Side-chain preferences of a minibinder against a pyridoxamine 5'-phosphate oxidase domain protein

The target was a bacterial pyridoxamine 5'-phosphate oxidase N-terminal domain-containing protein. Its site combined hydrophobic and polar strand residues with neighbouring loops and part of a helix.

Target sequence: MSNSQAIQAIENVLVTSKVGVLSTAYNNKPNSRYMVFYNDGLTLYTKTNIHSAKVKEIKDNPAAYVLLGYNDTTNRSFVEMEATIEIVTEQEVIDWLWETQDKSFFSSKEDPELCVLRVVPQSIKLMNDKSLDTPIKIDL

Starting minibinder, 86 residues: LSPRDRRTIALHREFAAQLGARAGESPFVARRFRKMLALVADVRRVAYSDLSDDDKESAYALLLAKALALFAEVERNAANGGKLDN

Computed backbone of the complex, before any changes:
């Protein structure tokens, strides 16, 4: 099976599944929570409070993991993503997320507590796909 | 209540109002409306809790996913001519 078919299947999971688990690491201890994700290709974006513990953790150690998909019994495809996290500073990206994807949870895109995170995938594993012979791992 | 708590409650009340306006379409939609009302109660329970802001953020993300799933079920049912049952 070609990488392009796997990448298309992965991107379909990212487009159709918005809520997943973000895992971070701090002092050799993992921490996890549900987050709302928005994709641009294979890159994920999410919003959080700039004062949250996860932002402090990411600044110390940007290594992260995302589990996303498995929406219900009819769509059990999911991805396991090894990633690094960046804090978005580009106003262009903040505007894109706010204007085109998600205006919820914060008062405005200028809310001083708004922190946009970029999840940069290092590898992605596609699991439980109904068409492809999974697992399939793509290194990036 | 924080501003985020208030906005989240308002958002889910709006979701319930949207499904409530459609509840007469079928028992299928009426059931999803009742589930959406239960989600409003769940959001309020989180909002008035002593959970940390981080734990609230995570809970709100999960509750949003549940609300979006209910809308998707209603839209799928409408596209299928009202044939879906529960």

Binder helix 3 lay across target V19, Y34, M35 and V36 and reached a polar patch around target T48 and K54. Binder helix 1 met the target loop carrying F105, F106 and S107. Nothing here was measured; every structure and outcome was computed.

1. L62Y replaced a binder leucine that rested against target Y34. The binding outlook was likely neutral. The tyrosine kept the same partner, apparently adding little, and was not retained.

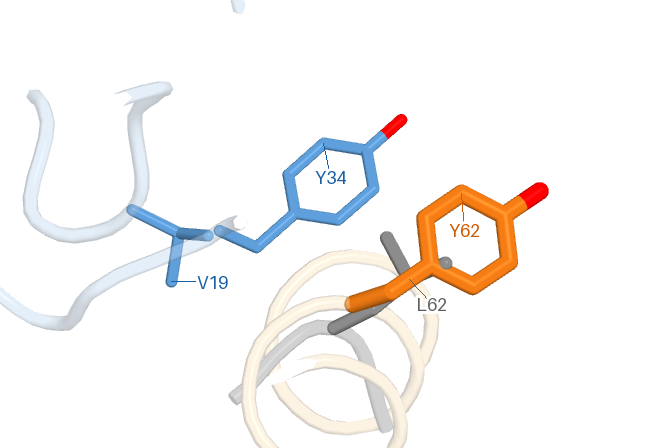
L62Y beside target V19 and Y34, with the old side chain gray, the new one orange and target residues blue. Here and below, any dashes link polar atoms that lie close in one sampled model; some don't hold up in repeat predictions, and the text doesn't count them.

2. R7V removed a binder arginine that hydrogen-bonded to the backbone of target F105 and touched F106 and S107. Given this substitution, the binder was predicted to bind far worse. No reliable pose emerged; valine was probably too short to hold the loop, and its side chain offered no hydrogen bond.

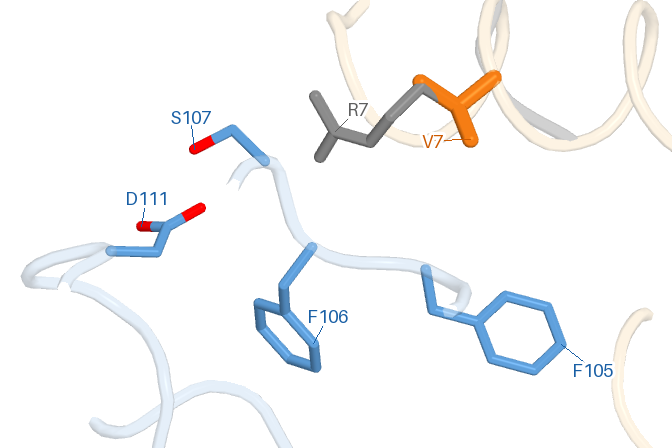
R7V overlaid on the earlier pose, near target F105, F106 and S107.

3. A61Y enlarged a binder alanine seated on target Y34 and M35. Swapped into the starting design, it greatly impaired predicted binding. The mutant could not be placed with confidence, suggesting too little room for tyrosine.

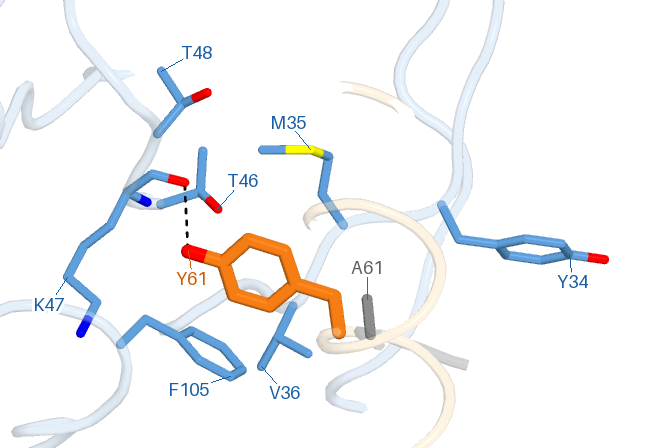
A61Y among target Y34, M35, V36 and F105.

4. R4K+D54R+E57V+A61L altered binder residues touching target F105 (from R4), S52 and A53 (from D54), T48, N49 and K54 (from E57), and Y34 and M35 (from A61). The predicted outlook was strongly negative. The binding mode became uncertain; losing the salt bridge to target K54 may have contributed, but no substitution was isolated.

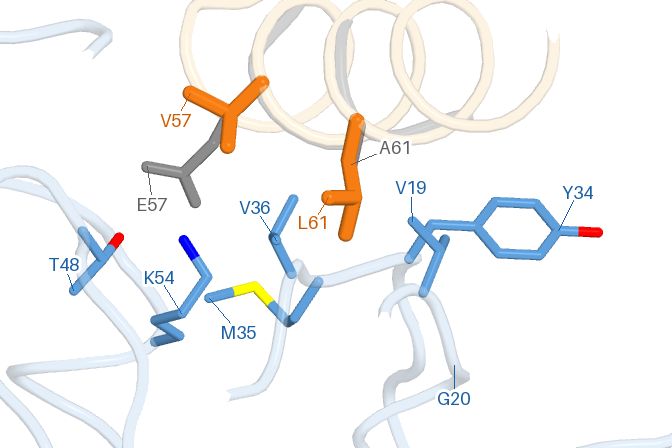
E57V and A61L overlaid on the earlier pose, near target Y34, M35, T48 and K54.

5. S58W replaced a binder serine hydrogen-bonded to the backbone of target Y34. With tryptophan there, the binder was expected to bind much worse. No dependable complex was obtained, plausibly because an indole could not fit so close to the strand.

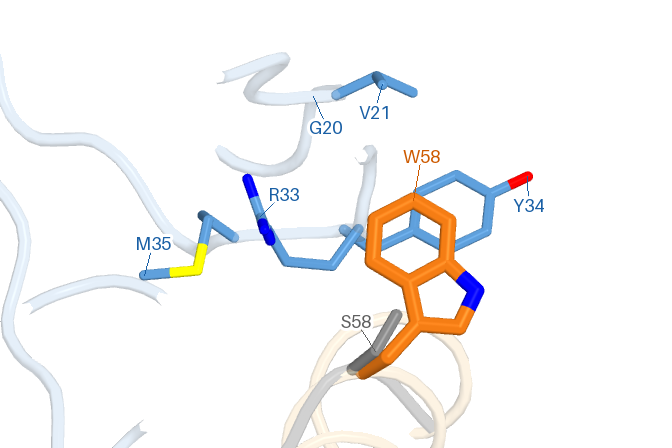
S58W overlaid on the earlier pose, near target R33, Y34 and M35.

6. R7K+L11Q+S58M+L64Q changed the binder's loop-holding R7, its L11 grazing target S104, its S58 bonded to target Y34, and its L64 against target V36 and F105. Together they sharply weakened modelled binding. Without a trustworthy pose, lost hydrogen bonds and reduced hydrophobic packing were only possible explanations.

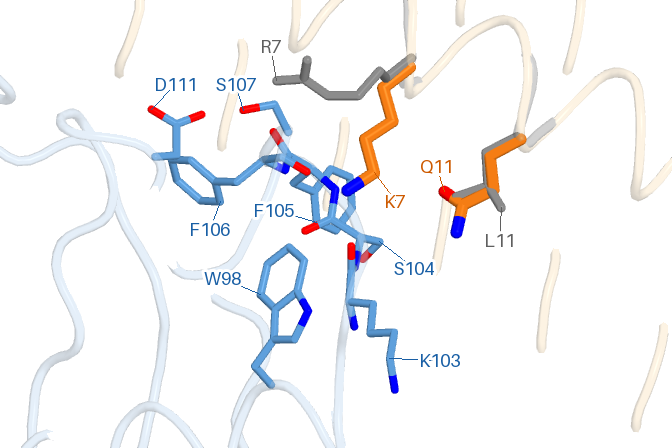
R7K and L11Q overlaid on the earlier pose, near target S104, F105, F106 and S107.

7. R4M+R7K+E57R+S58E replaced both binder arginines on the target's F105 loop, the glutamate paired with target K54, and the serine bonded to target Y34. The computed outlook was very poor. The interface was unresolved, although repulsion between the new arginine and target K54 was one candidate cause.

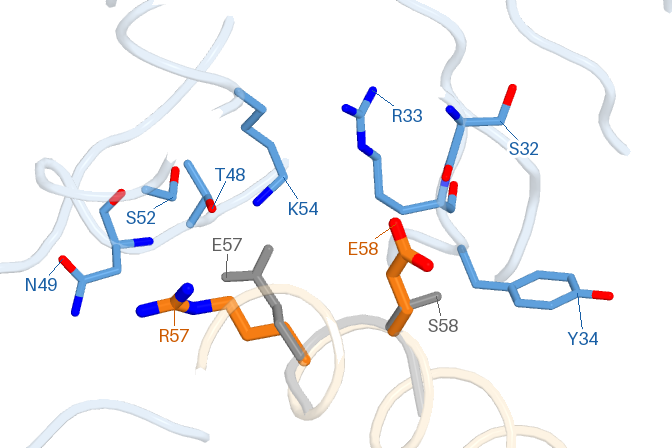
E57R and S58E overlaid on the earlier pose, near target R33, Y34, T48 and K54.

8. L64Y exchanged the binder leucine lying against target V36 and F105. Given this substitution, the starting design was predicted to bind better. Tyrosine kept both partners, perhaps covering them more fully, although binder R4 lost its packing against target F105. This mutant became the best design so far.

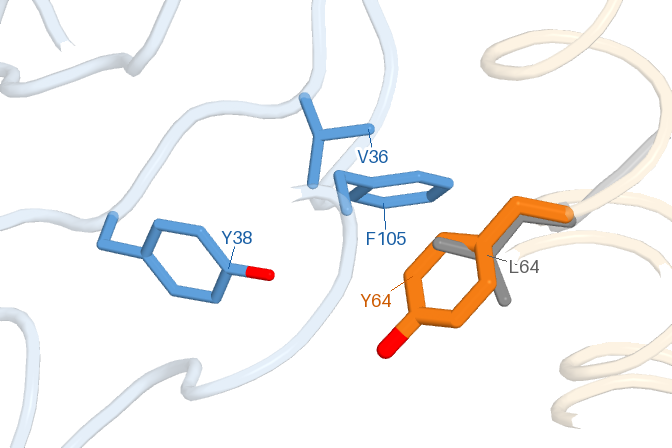
L64Y beside target V36, Y38 and F105.

9. D54T replaced a binder aspartate that touched target S52 and hydrogen-bonded to the backbone of A53. Introduced into the best design so far, it severely impaired predicted binding. No convincing pose remained; a carboxylate probably suited the backbone at this target helix better than a neutral, branched side chain.

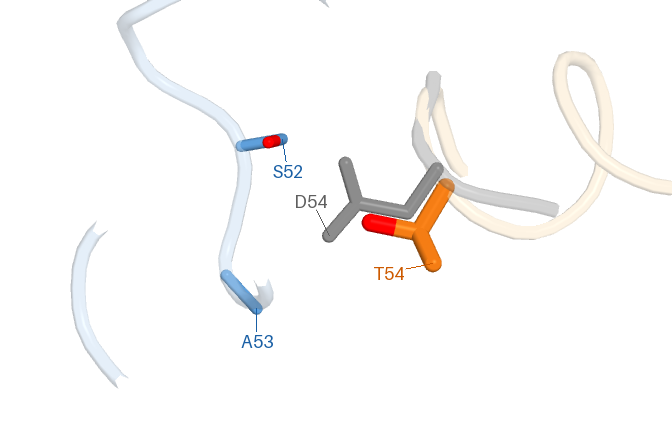
D54T overlaid on the earlier pose, near target S52 and A53.

10. L62V shortened the binder leucine on target Y34. The outlook for binding was likely unchanged. Valine still reached that ring, suggesting a tolerant position, and leucine was kept.

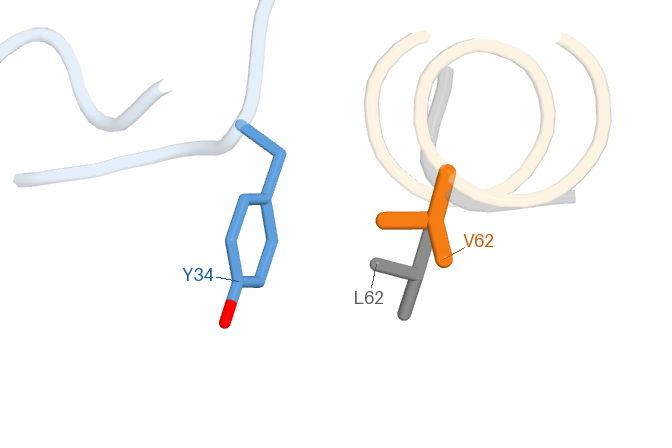
L62V beside target Y34.

11. R4F+D54S+E57L+L62M altered binder R4, by then marginal to the interface, both acids at the target's polar patch, and the leucine on target Y34. So modified, the binder was expected to bind far worse. Its placement was unreliable. Loss of the acids seemed the likeliest cause, given D54T, but the effects were not separable.

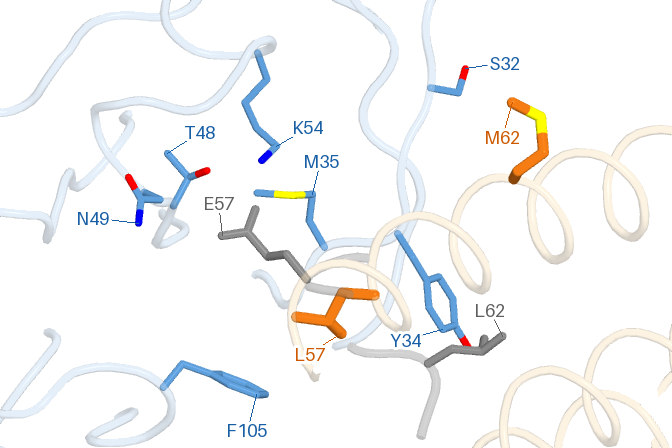
E57L and L62M near target Y34, T48, N49 and K54.

12. R7H+L11F+D54L+E57L replaced binder R7, then resting on target F106 and S107, binder L11, which skimmed target S104 and F105, and the same two acids. In the best design so far, this set greatly reduced computed binding. No pose was credible, perhaps because the loop and polar patch were disturbed together.

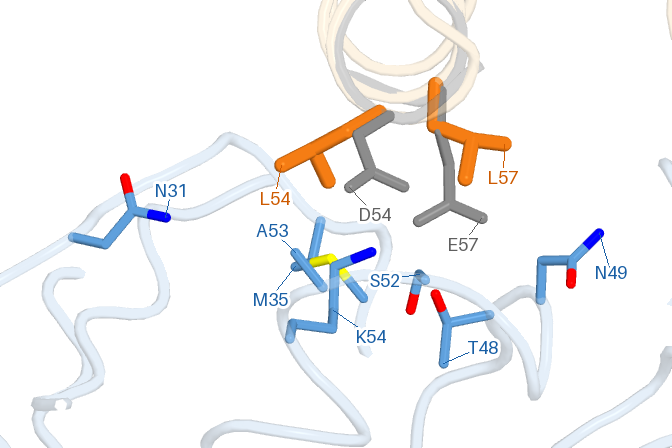
E57L and D54L overlaid on the earlier pose, near target T48, S52, A53 and K54.

13. A61F put a ring in place of the binder alanine on target Y34 and M35. The binding outlook was likely negative. Phenylalanine touched target M35, V36 and F105, while binder S58 lost its hydrogen bond to target Y34. Bulk here probably displaced the helix, consistent with A61Y, and alanine stayed.

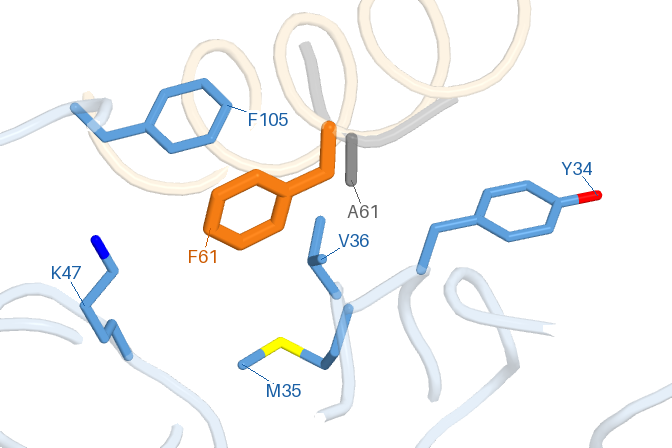
A61F among target Y34, M35, V36 and F105.

14. A65G removed the binder methyl group touching target V19. With glycine, the binder was predicted to bind far better. That contact became faint, while binder L68 gained packing against target K18. The smaller residue may have let helix 3 settle more favourably, and it was carried forward with L64Y.

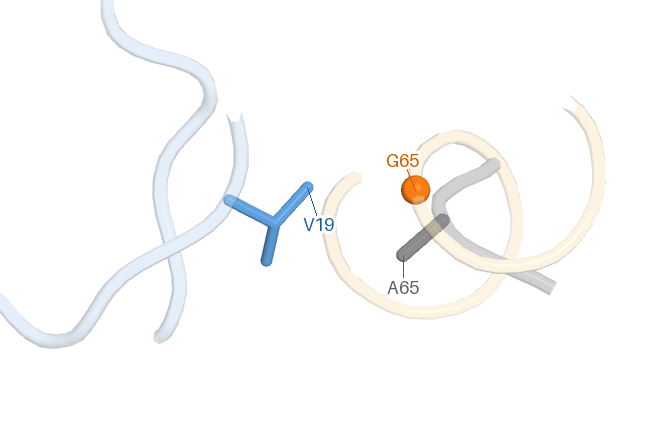
A65G beside target V19.

15. T8M+E14R+L62Y+A69D changed binder T8, which only brushed target F105, binder L62 on target Y34, and binder E14 and A69, which lacked stable partners. Added to the best design so far, they boosted predicted binding. Binder M8 lay against target S104 and F105, while binder R14 and D69 hydrogen-bonded to target S104 and N71, respectively. Binder R7 also gained packing and a backbone hydrogen bond at target S104, and binder L11 reached target D102. The broader interface probably explained the gain, although no single substitution could be credited. All four were retained.

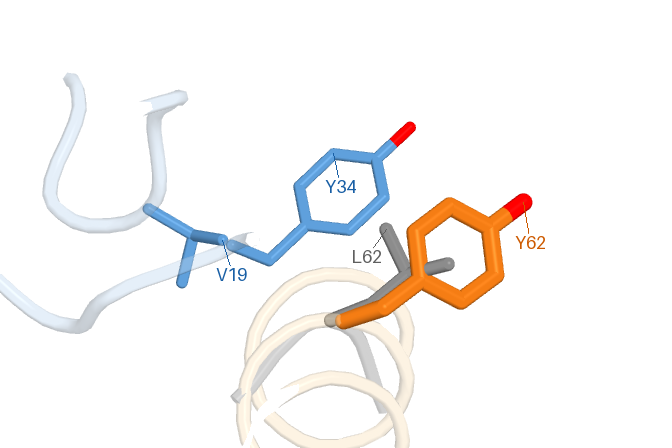
L62Y beside target V19 and Y34.

16. R7W+F15N+Y64M+D69Y replaced binder R7, spanning target S104 to S107; binder F15, grazing target D102; binder Y64, on target V36, D102 and F105; and binder D69, bonded to target N71. The predicted outlook was strongly negative. Binder W7 kept only target S104, M64 kept only target V36, N15 had no lasting partner, and Y69 moved to target D72 and T73. Binder M8 and L11 also lost loop contacts. This looser hold on the loop apparently outweighed binder R4's new packing against target F105 and F106 and its salt bridge to target E113. The set was discarded.

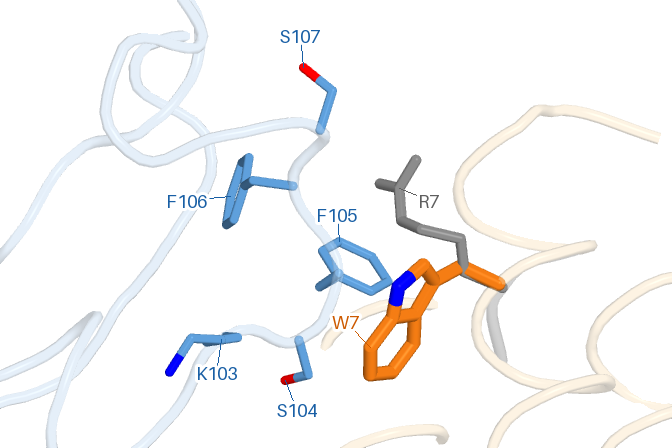
R7W near target S104, F105, F106 and S107.

The best design overall was mutant 15, carrying T8M+E14R+L62Y+L64Y+A65G+A69D, and it was predicted to bind far better than the start.

Final sequence: LSPRDRRMIALHRRFAAQLGARAGESPFVARRFRKMLALVADVRRVAYSDLSDDDKESAYAYLYGKALDLFAEVERNAANGGKLDN

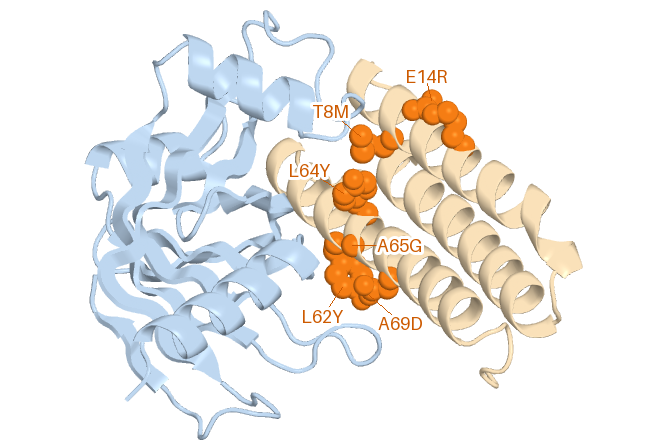
The final complex, with the target pale blue, the binder pale orange and side chains differing from the start as orange spheres.

The predictions favoured a binder whose helix 3 presented D54 and E57 to the target's polar patch and small residues to its strands: serine at 58, alanine at 61 and glycine at 65. Tyrosine was preferred at binder position 64, against target V36 and F105, whereas position 62 accepted leucine, valine or tyrosine. On helix 1, they favoured R7 to hold the backbone of the target loop. Binder M8, R14 and D69 extended the interface but were supported only as part of a group. The changes to avoid, by these predictions, were bulk at binder positions 58 and 61, replacement of R7, and loss of the acids, although E57 was never substituted alone.